Substitutions in a minibinder against a Mycobacteroides HEPN domain-containing protein

Target, the HEPN domain-containing protein: MLDKGYLGRVTGGAADGRYRVAEARQRIDSAEKLLKTDPVGAFEMAYGGVRQAVTALLLQQGLRPKSEGGHIAIVEAARAQFGDRFDFFNAMRRTRNRLEYPDAAGDLTVEGSDAAAAIAYAKQTVTAVDKLIPNLGMWQ

Starting binder: QSLSGVSVEEVRDVAAAVLGEYLDFLEELEEEGEEEFSEEEEEALEAYSSVLEQMLEFVIANQ

Backbone model:
């Protein structure tokens, strides 16, 4: 079994979603400080902030009874409904994946404008998650 | 059900990030080739699906 730290860590009992939001904000602050000197590092920190914000939301959402729908159906519906926002995010996701698993011939570069866009997206996402967390049980 | 204080566009941004993480998770599971998922993996699948389903319902209802 591969290392599965992403949700296993959130079920480890000590942290709540507010702690994860605080970590996400720290990642974004670091990204802003790195932007001019290390755009790749700034991009990675901003993306890490987004991942922390997603984790915070999942931790605060109680589990619903098991859904009978297929995972493929949910993914297809989400792609259709979230269209252009997902296309934008998916471009960042592909960049992040390339940085972690570079192709043999790849040039790994992130322009400052790409890093700045990732930071802006991360700030908006963390703010939205922060608004969602106080509404515990809103999705039951 | 209203997500008080959250705009439709904010939910779209969060949903896009959740979907991306879900896809990464599904790809990791496929790479493992395991026949059955652990309890933690099943809980993660349900959490991602539940959040996405609720966000879909919110966006559709508020378009």
């Amino acid at each position: 079994m591969l290392d599965k730290g992403y949700l296993g860590r959130v079920t480890g009992g000590a942290a709540d979603g507010r702690y994860r939001v605080a970590e996400a904000r720290q990642r974004i602050d670091s990204a802003e400080k790195l932007l001019k000197t290390d755009p790749v590092g700034a991009f990675e920190m901003a993306y890490g902030g987004v991942r922390q914000a997603v984790t915070a939301l999942l931790l605060q959402q109680g589990l619903r009874p098991k859904s009978e729908g297929g995972h493929i159906a949910i993914v297809e519906a989400a792609r259709a409904q979230f269209g252009d926002r997902f296309d934008f995010f998916n471009a960042m996701r592909r960049t992040r994946n390339r940085l972690e698993y570079p192709d043999a011939a790849g040039d790994l570069t992130v322009e400052g404008s790409d890093a700045a866009a990732a930071i802006a997206y991360a700030k908006q996402t963390v703010t939205a998650v922060d608004k969602l967390i106080p509404n515990l049980g809103m999705w039951q | 059900q209203s997500l008080s204080g959250v705009s439709v566009e904010e939910v779209r941004d969060v949903a896009a990030a959740v979907l991306g993480e879900y896809l990464d998770f599904l790809e990791e599971l496929e790479e493992e080739g395991e026949e059955e998922f652990s309890e933690e993996e099943e809980e993660a699948l349900e959490a991602y699906s539940s959040v996405l389903e609720q966000m879909l319902e919110f966006v559709i209802a508020n378009q």

All structures and effects here were computed rather than measured, and real binding may differ.

1. A17S/L19F/E28Q. Binder A17 rested on target F89, L19 lay among target V75, A78, R79 and F86, and E28 grazed target Y6. The prediction was that the variant would bind less avidly, so it was dropped. S17 hydrogen-bonded to target Y121, F19 kept leucine's partners, and Q28 met target L2. Binder L23 lost target V75, perhaps displaced by the larger ring.

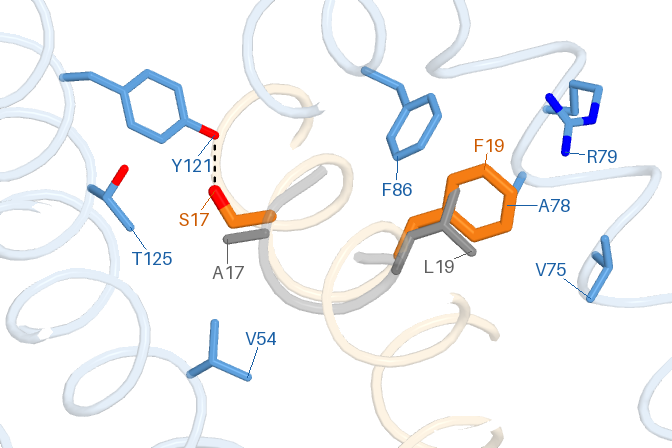
L19F and A17S near target V75, F86 and Y121, with old side chains gray, new ones orange and target residues blue. Dashes in these pictures mark polar contacts in a single prediction; the text follows the consensus of the predictions, so the two can differ.

2. A44G/E46Y. Binder A44 had no stable partner, while E46 touched target K66 and hydrogen-bonded to the S67 backbone. The pair had a neutral influence on predicted binding and was not kept. G44 stayed unengaged and Y46 lay against target P65 and K66, possibly trading the hydrogen bond for comparable packing.

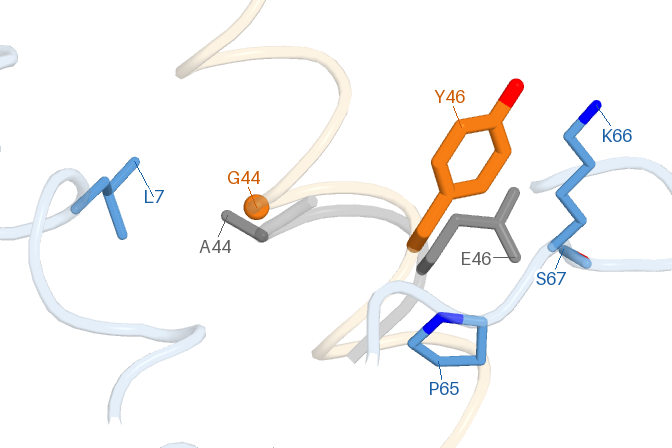
E46Y and A44G with target P65, K66 and S67.

3. A16Y/E28N/L45Q. Binder A16 sat against target R85 and F86, E28 grazed target Y6, and L45 leaned on target H71. Modelled binding was worse, and the baseline stood. Y16 reached target F82, R85 and F89, while N28 and Q45 made only glancing contact. Binder D13 lost target Y121, suggesting that tyrosine's bulk shifted the first helix.

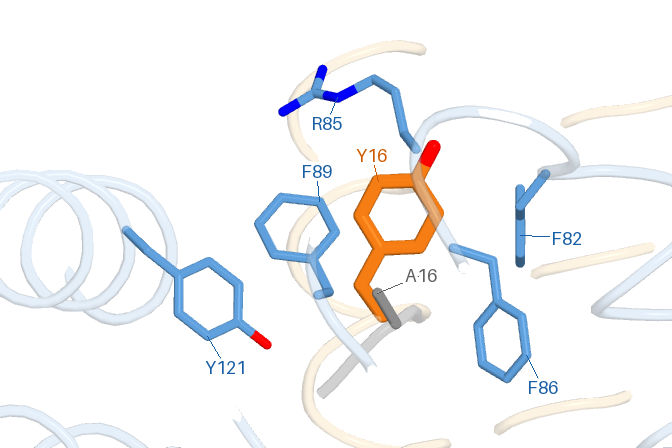
A16Y with target F82, R85, F86 and F89.

4. S50M/Q63M. Binder S50 touched target R64, and Q63 brushed target Q81. Predicted affinity decreased, so neither substitution stayed. The methionines found no new partners. Binder R12 came near the like-charged target R85, but binder E9 gained a salt bridge there, leaving the cause unclear.

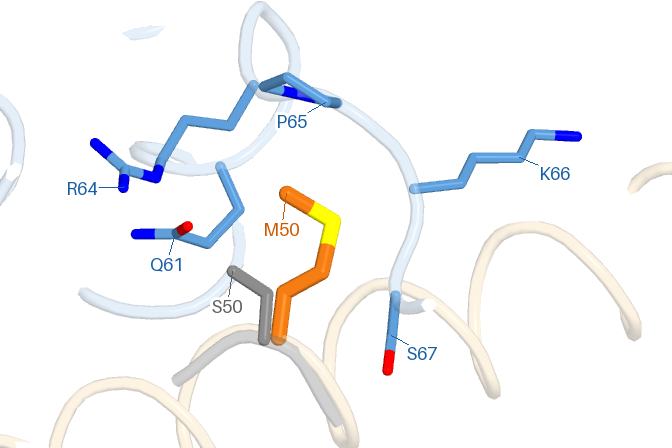
S50M beside target Q61 and R64.

5. V14W/A47V. Binder V14 nestled among target A128, V129 and L132, and A47 skimmed target L58. The variant was predicted to associate far less readily and was discarded. It could not be placed reliably on the target, so its contacts were unknown. Tryptophan plausibly overfilled a valine-sized site, though A47V was not tested alone.

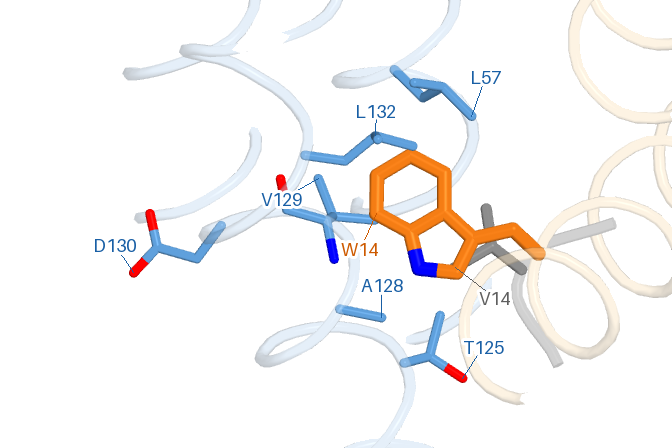
V14W with target A128, V129 and L132.

6. E10Y/A15V. Binder E10 lay on target A128 and formed a salt bridge with K131, while A15 touched target F82. With these substitutions the binder was expected to bind less avidly, and the baseline remained. V15 kept target F82, but Y10 retained only A128. Losing the charge pair was a likely cost.

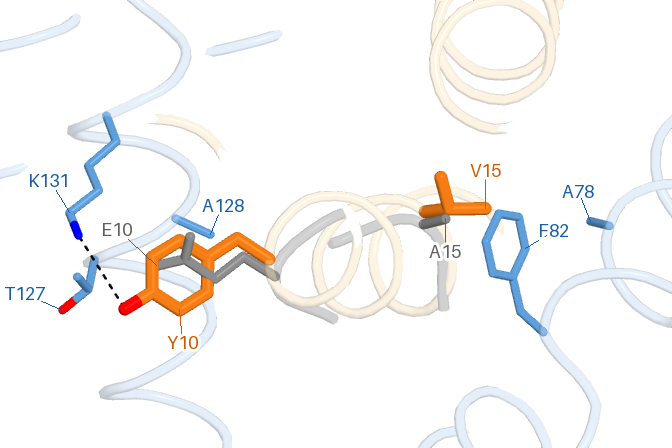
E10Y and A15V with target F82, A128 and K131.

7. L3F/S49D. Binder L3, in the N-terminal loop, touched target M138 and W139, and S49 hydrogen-bonded to target H71. The substitutions favored binding in the prediction and became the baseline. F3 moved onto target L132 and N135, and D49 lay against target I74. The ring may have covered the hydrophobic L132 usefully, although either substitution could have been responsible.

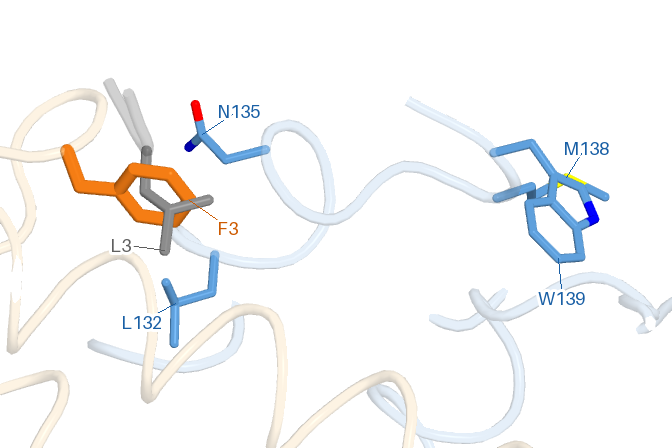
L3F with target L132, N135, M138 and W139.

8. R12N/E27F. Binder R12 rested on target F82, and E27 was at the fringe of target R93. Computed binding was essentially unaffected, and the pair was left out. N12 touched target F82 and R85, so arginine appeared dispensable. F27 found no lasting partner, giving its hydrophobic ring little to contribute.

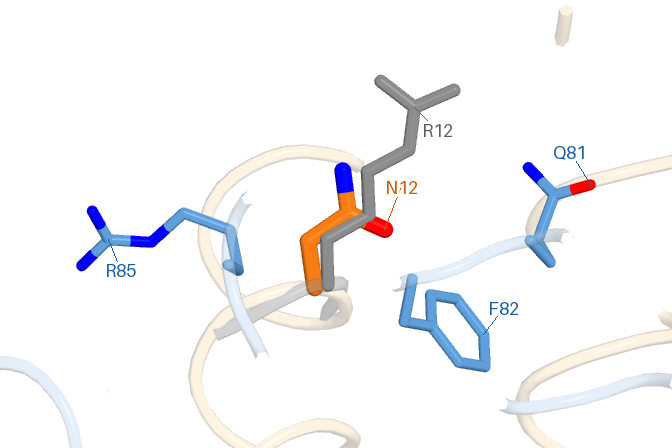
R12N with target Q81, F82 and R85.

9. A16L/L56F. Binder A16 faced target R85 and F86, and L56 touched target A77, Q81 and F82. Predicted affinity fell, so the baseline held. L16 added target F89, while F56 shifted to target I74, A78 and F82. Binder A15 and A17 lost their aromatic partners and D13 its hydrogen bond to target Y121, again suggesting crowding around position 16.

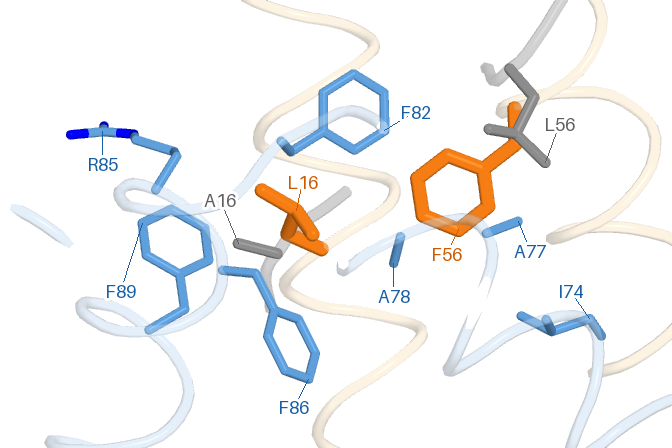
L56F and A16L with target I74, A78, F82, F86 and F89.

10. S4K/A47K. Binder S4 brushed target N135, and A47 touched target L58 and Q61. This variant was predicted to associate more readily and became the baseline. K4 made a backbone hydrogen bond with target N135. K47 hydrogen-bonded to the backbone of target L58 and Q61 and reached L63. Lysine's length probably let it pack while offering its amine to carbonyls at the end of that target helix.

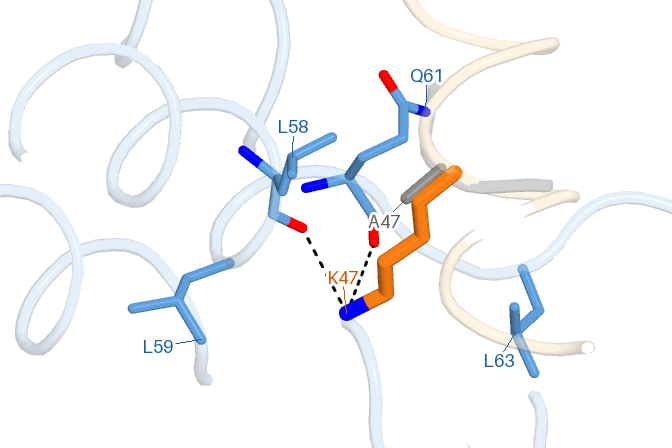
A47K with target L58, Q61 and L63.

11. A16W/Q54Y. Binder A16 still faced target R85 and F86, while Q54 hydrogen-bonded to target Q61 and touched L136. The binder was expected to bind much less avidly, and both substitutions were dropped. W16 spread over target F82, R85, F86 and F89, and binder D13 again lost its hydrogen bond to target Y121. Y54 touched target L136 and W139 but gave up Q61. Crowding and lost polar anchors likely outweighed the added packing.

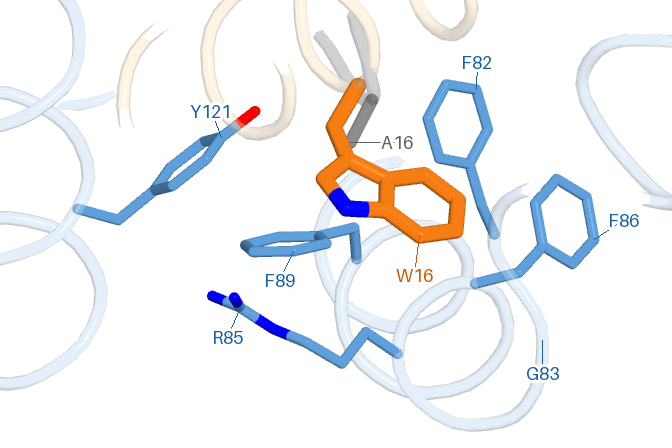
A16W with target F82, R85, F86 and F89.

12. F3L/K47A. Binder F3 lay on target L132, N135 and L136, and K47 engaged target L58, Q61 and L63. Restoring the starting residues disfavored predicted binding, so F3 and K47 stayed. L3 only skimmed target N135 and M138, and A47 kept just L58. At least one of the larger side chains had evidently been helping.

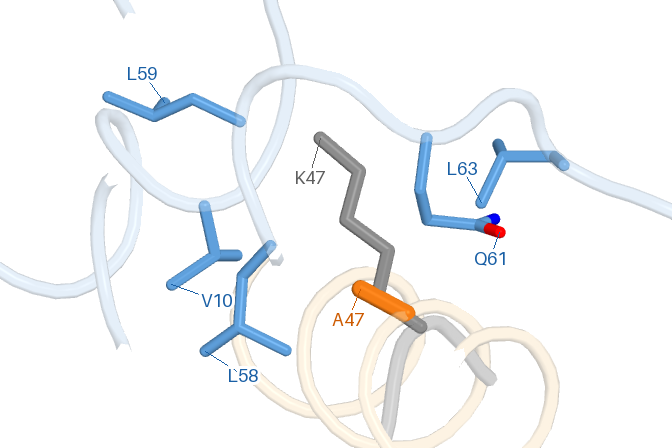
K47A with target L58, Q61 and L63.

13. R12K/V51I. Binder R12 hydrogen-bonded to the target Q81 backbone and touched R85, while V51 contacted target Q61. Modelled binding was better, and both were carried forward. K12 lay on target F82 and R85, and I51 reached target L57 and L58 as well as Q61. Isoleucine's extra carbon may have filled that hydrophobic patch, though binder E9 also gained a salt bridge to target R85.

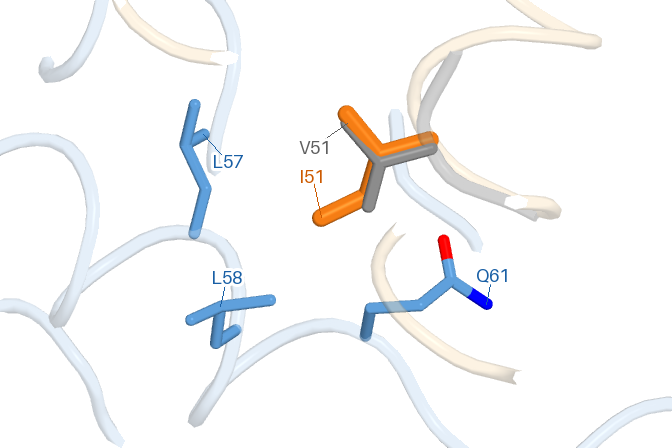
V51I with target L57, L58 and Q61.

14. E10Q/L19K. Binder E10 paired with target K131, and L19 sat among target V75, A78, R79 and F86. Predicted affinity decreased, and the baseline was retained. Q10 kept only target A128, as tyrosine had. K19 held on to target F86 but put a positive charge near R79. The lost salt bridge, lost packing and repulsion could all have contributed.

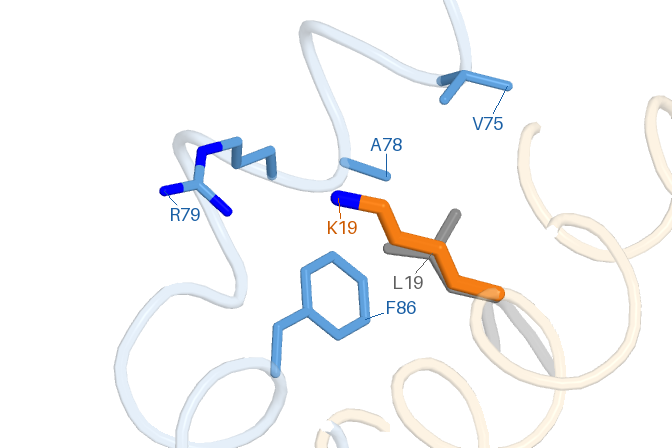
L19K with target V75, A78, R79 and F86.

15. E40L/E43R. Binder E40 grazed target L7 and T11, and E43 touched target T11 and L63. The variant was predicted to associate about as readily as the baseline and was not adopted. L40 had no consistent partner, and R43 kept glutamate's contacts, suggesting that charge mattered little at this edge.

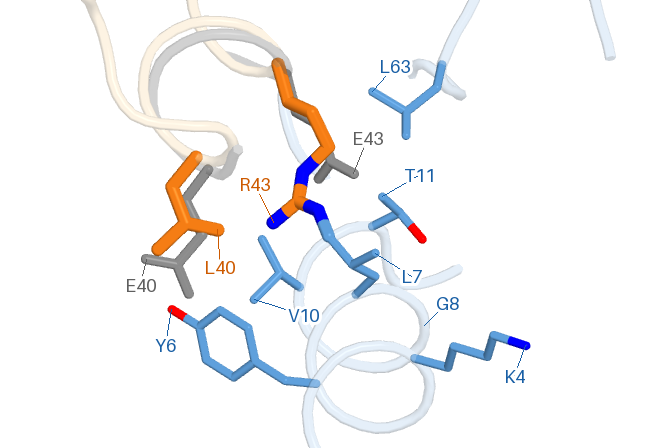
E43R and E40L with target L7, T11 and L63.

16. A17M/L19Y. Binder A17 rested on target F89, and L19 occupied its site between target V75 and F86. The binder was expected to bind far less avidly, so the baseline stood. M17 added target V50, Y121 and T125, and Y19 kept leucine's partners while hydrogen-bonding to target R79. However, binder D13 lost target Y121 and V18 lost target V54, as if the extra bulk had levered the helix away.

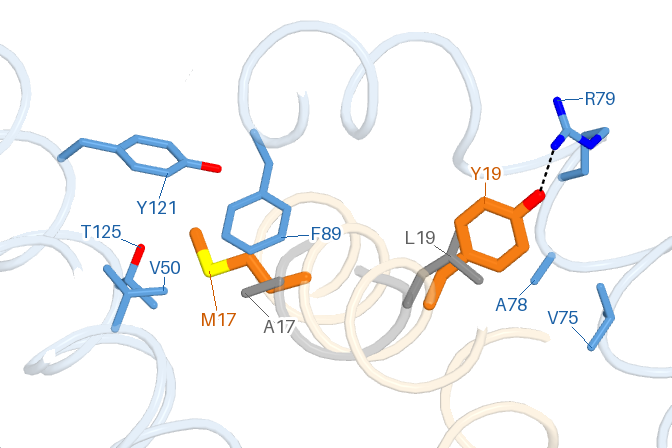
L19Y and A17M with target V75, R79, F89 and Y121.

17. E46N/K47E/L56I. Binder E46 by now only skimmed target R64 and P65. K47 hydrogen-bonded to the backbone of target V10, L58 and Q61, and L56 touched target A77, A78, Q81 and F82. The combination favored predicted binding and was kept. N46 hydrogen-bonded to the target R64 backbone and lay along R64, P65 and K66. E47 touched target G62 and L63 and made a backbone hydrogen bond with Q61, while I56 kept all of leucine's partners but Q81. A closer fit to the target loop may explain the gain, and lysine was apparently not essential at 47.

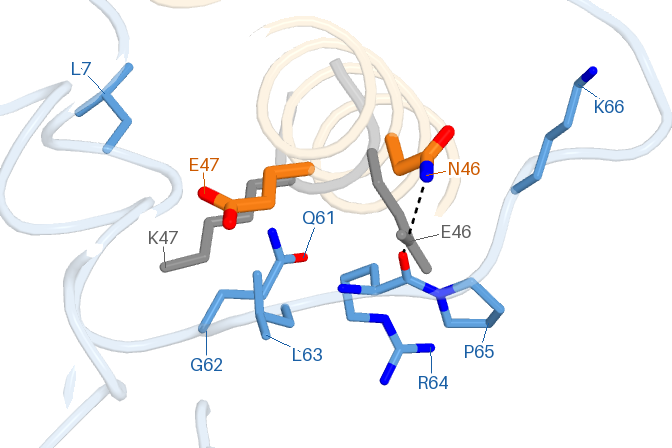
K47E and E46N along the target stretch from Q61 to K66.

The best design came from step 17 and carried L3F/S4K/R12K/E46N/A47E/S49D/V51I/L56I. It was predicted to bind far better than the start, with a confidently modelled interface.

Final binder: QSFKGVSVEEVKDVAAAVLGEYLDFLEELEEEGEEEFSEEEEEALNEYDSILEQMIEFVIANQ

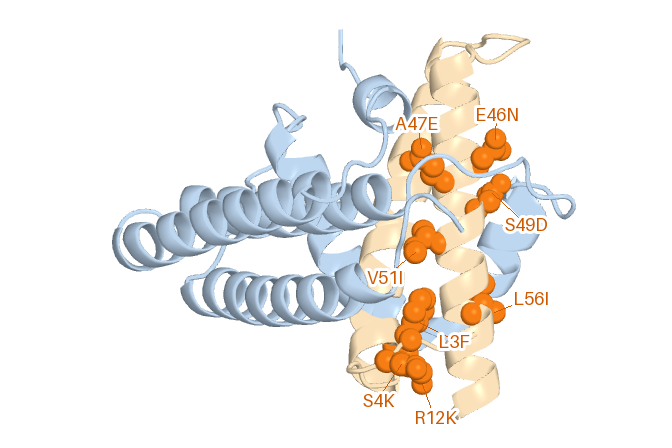
The final complex, with the target pale blue, the binder pale orange and side chains that differ from the start as orange spheres.

Since substitutions always came in groups, the preferences of individual positions were inferences. On the binder's first helix, the predictions favored a compact hydrophobic face: valine at 14 against target A128, V129 and L132, alanines at 16 and 17 against target F86 and F89, and leucine at 19 among target V75, A78 and F86. Acidic residues bordered that face, with binder E10 meeting target K131, E9 and D13 meeting target R85, E21 meeting target R51, and D24 meeting target R93 and R96.

Elsewhere on the binder, they favored phenylalanine at 3 over target L132, isoleucine at 51 near target L58, and an aliphatic residue at 56 near target F82. Polar residues at 46, 47, 49, 50 and 54 suited the target stretch from Q61 to H71. The predictions argued against enlarging binder positions 14, 16, 17 or 19, removing the charge at 10, or putting lysine at 19, while new hydrophobic side chains at 27 and 40 brought no evident benefit.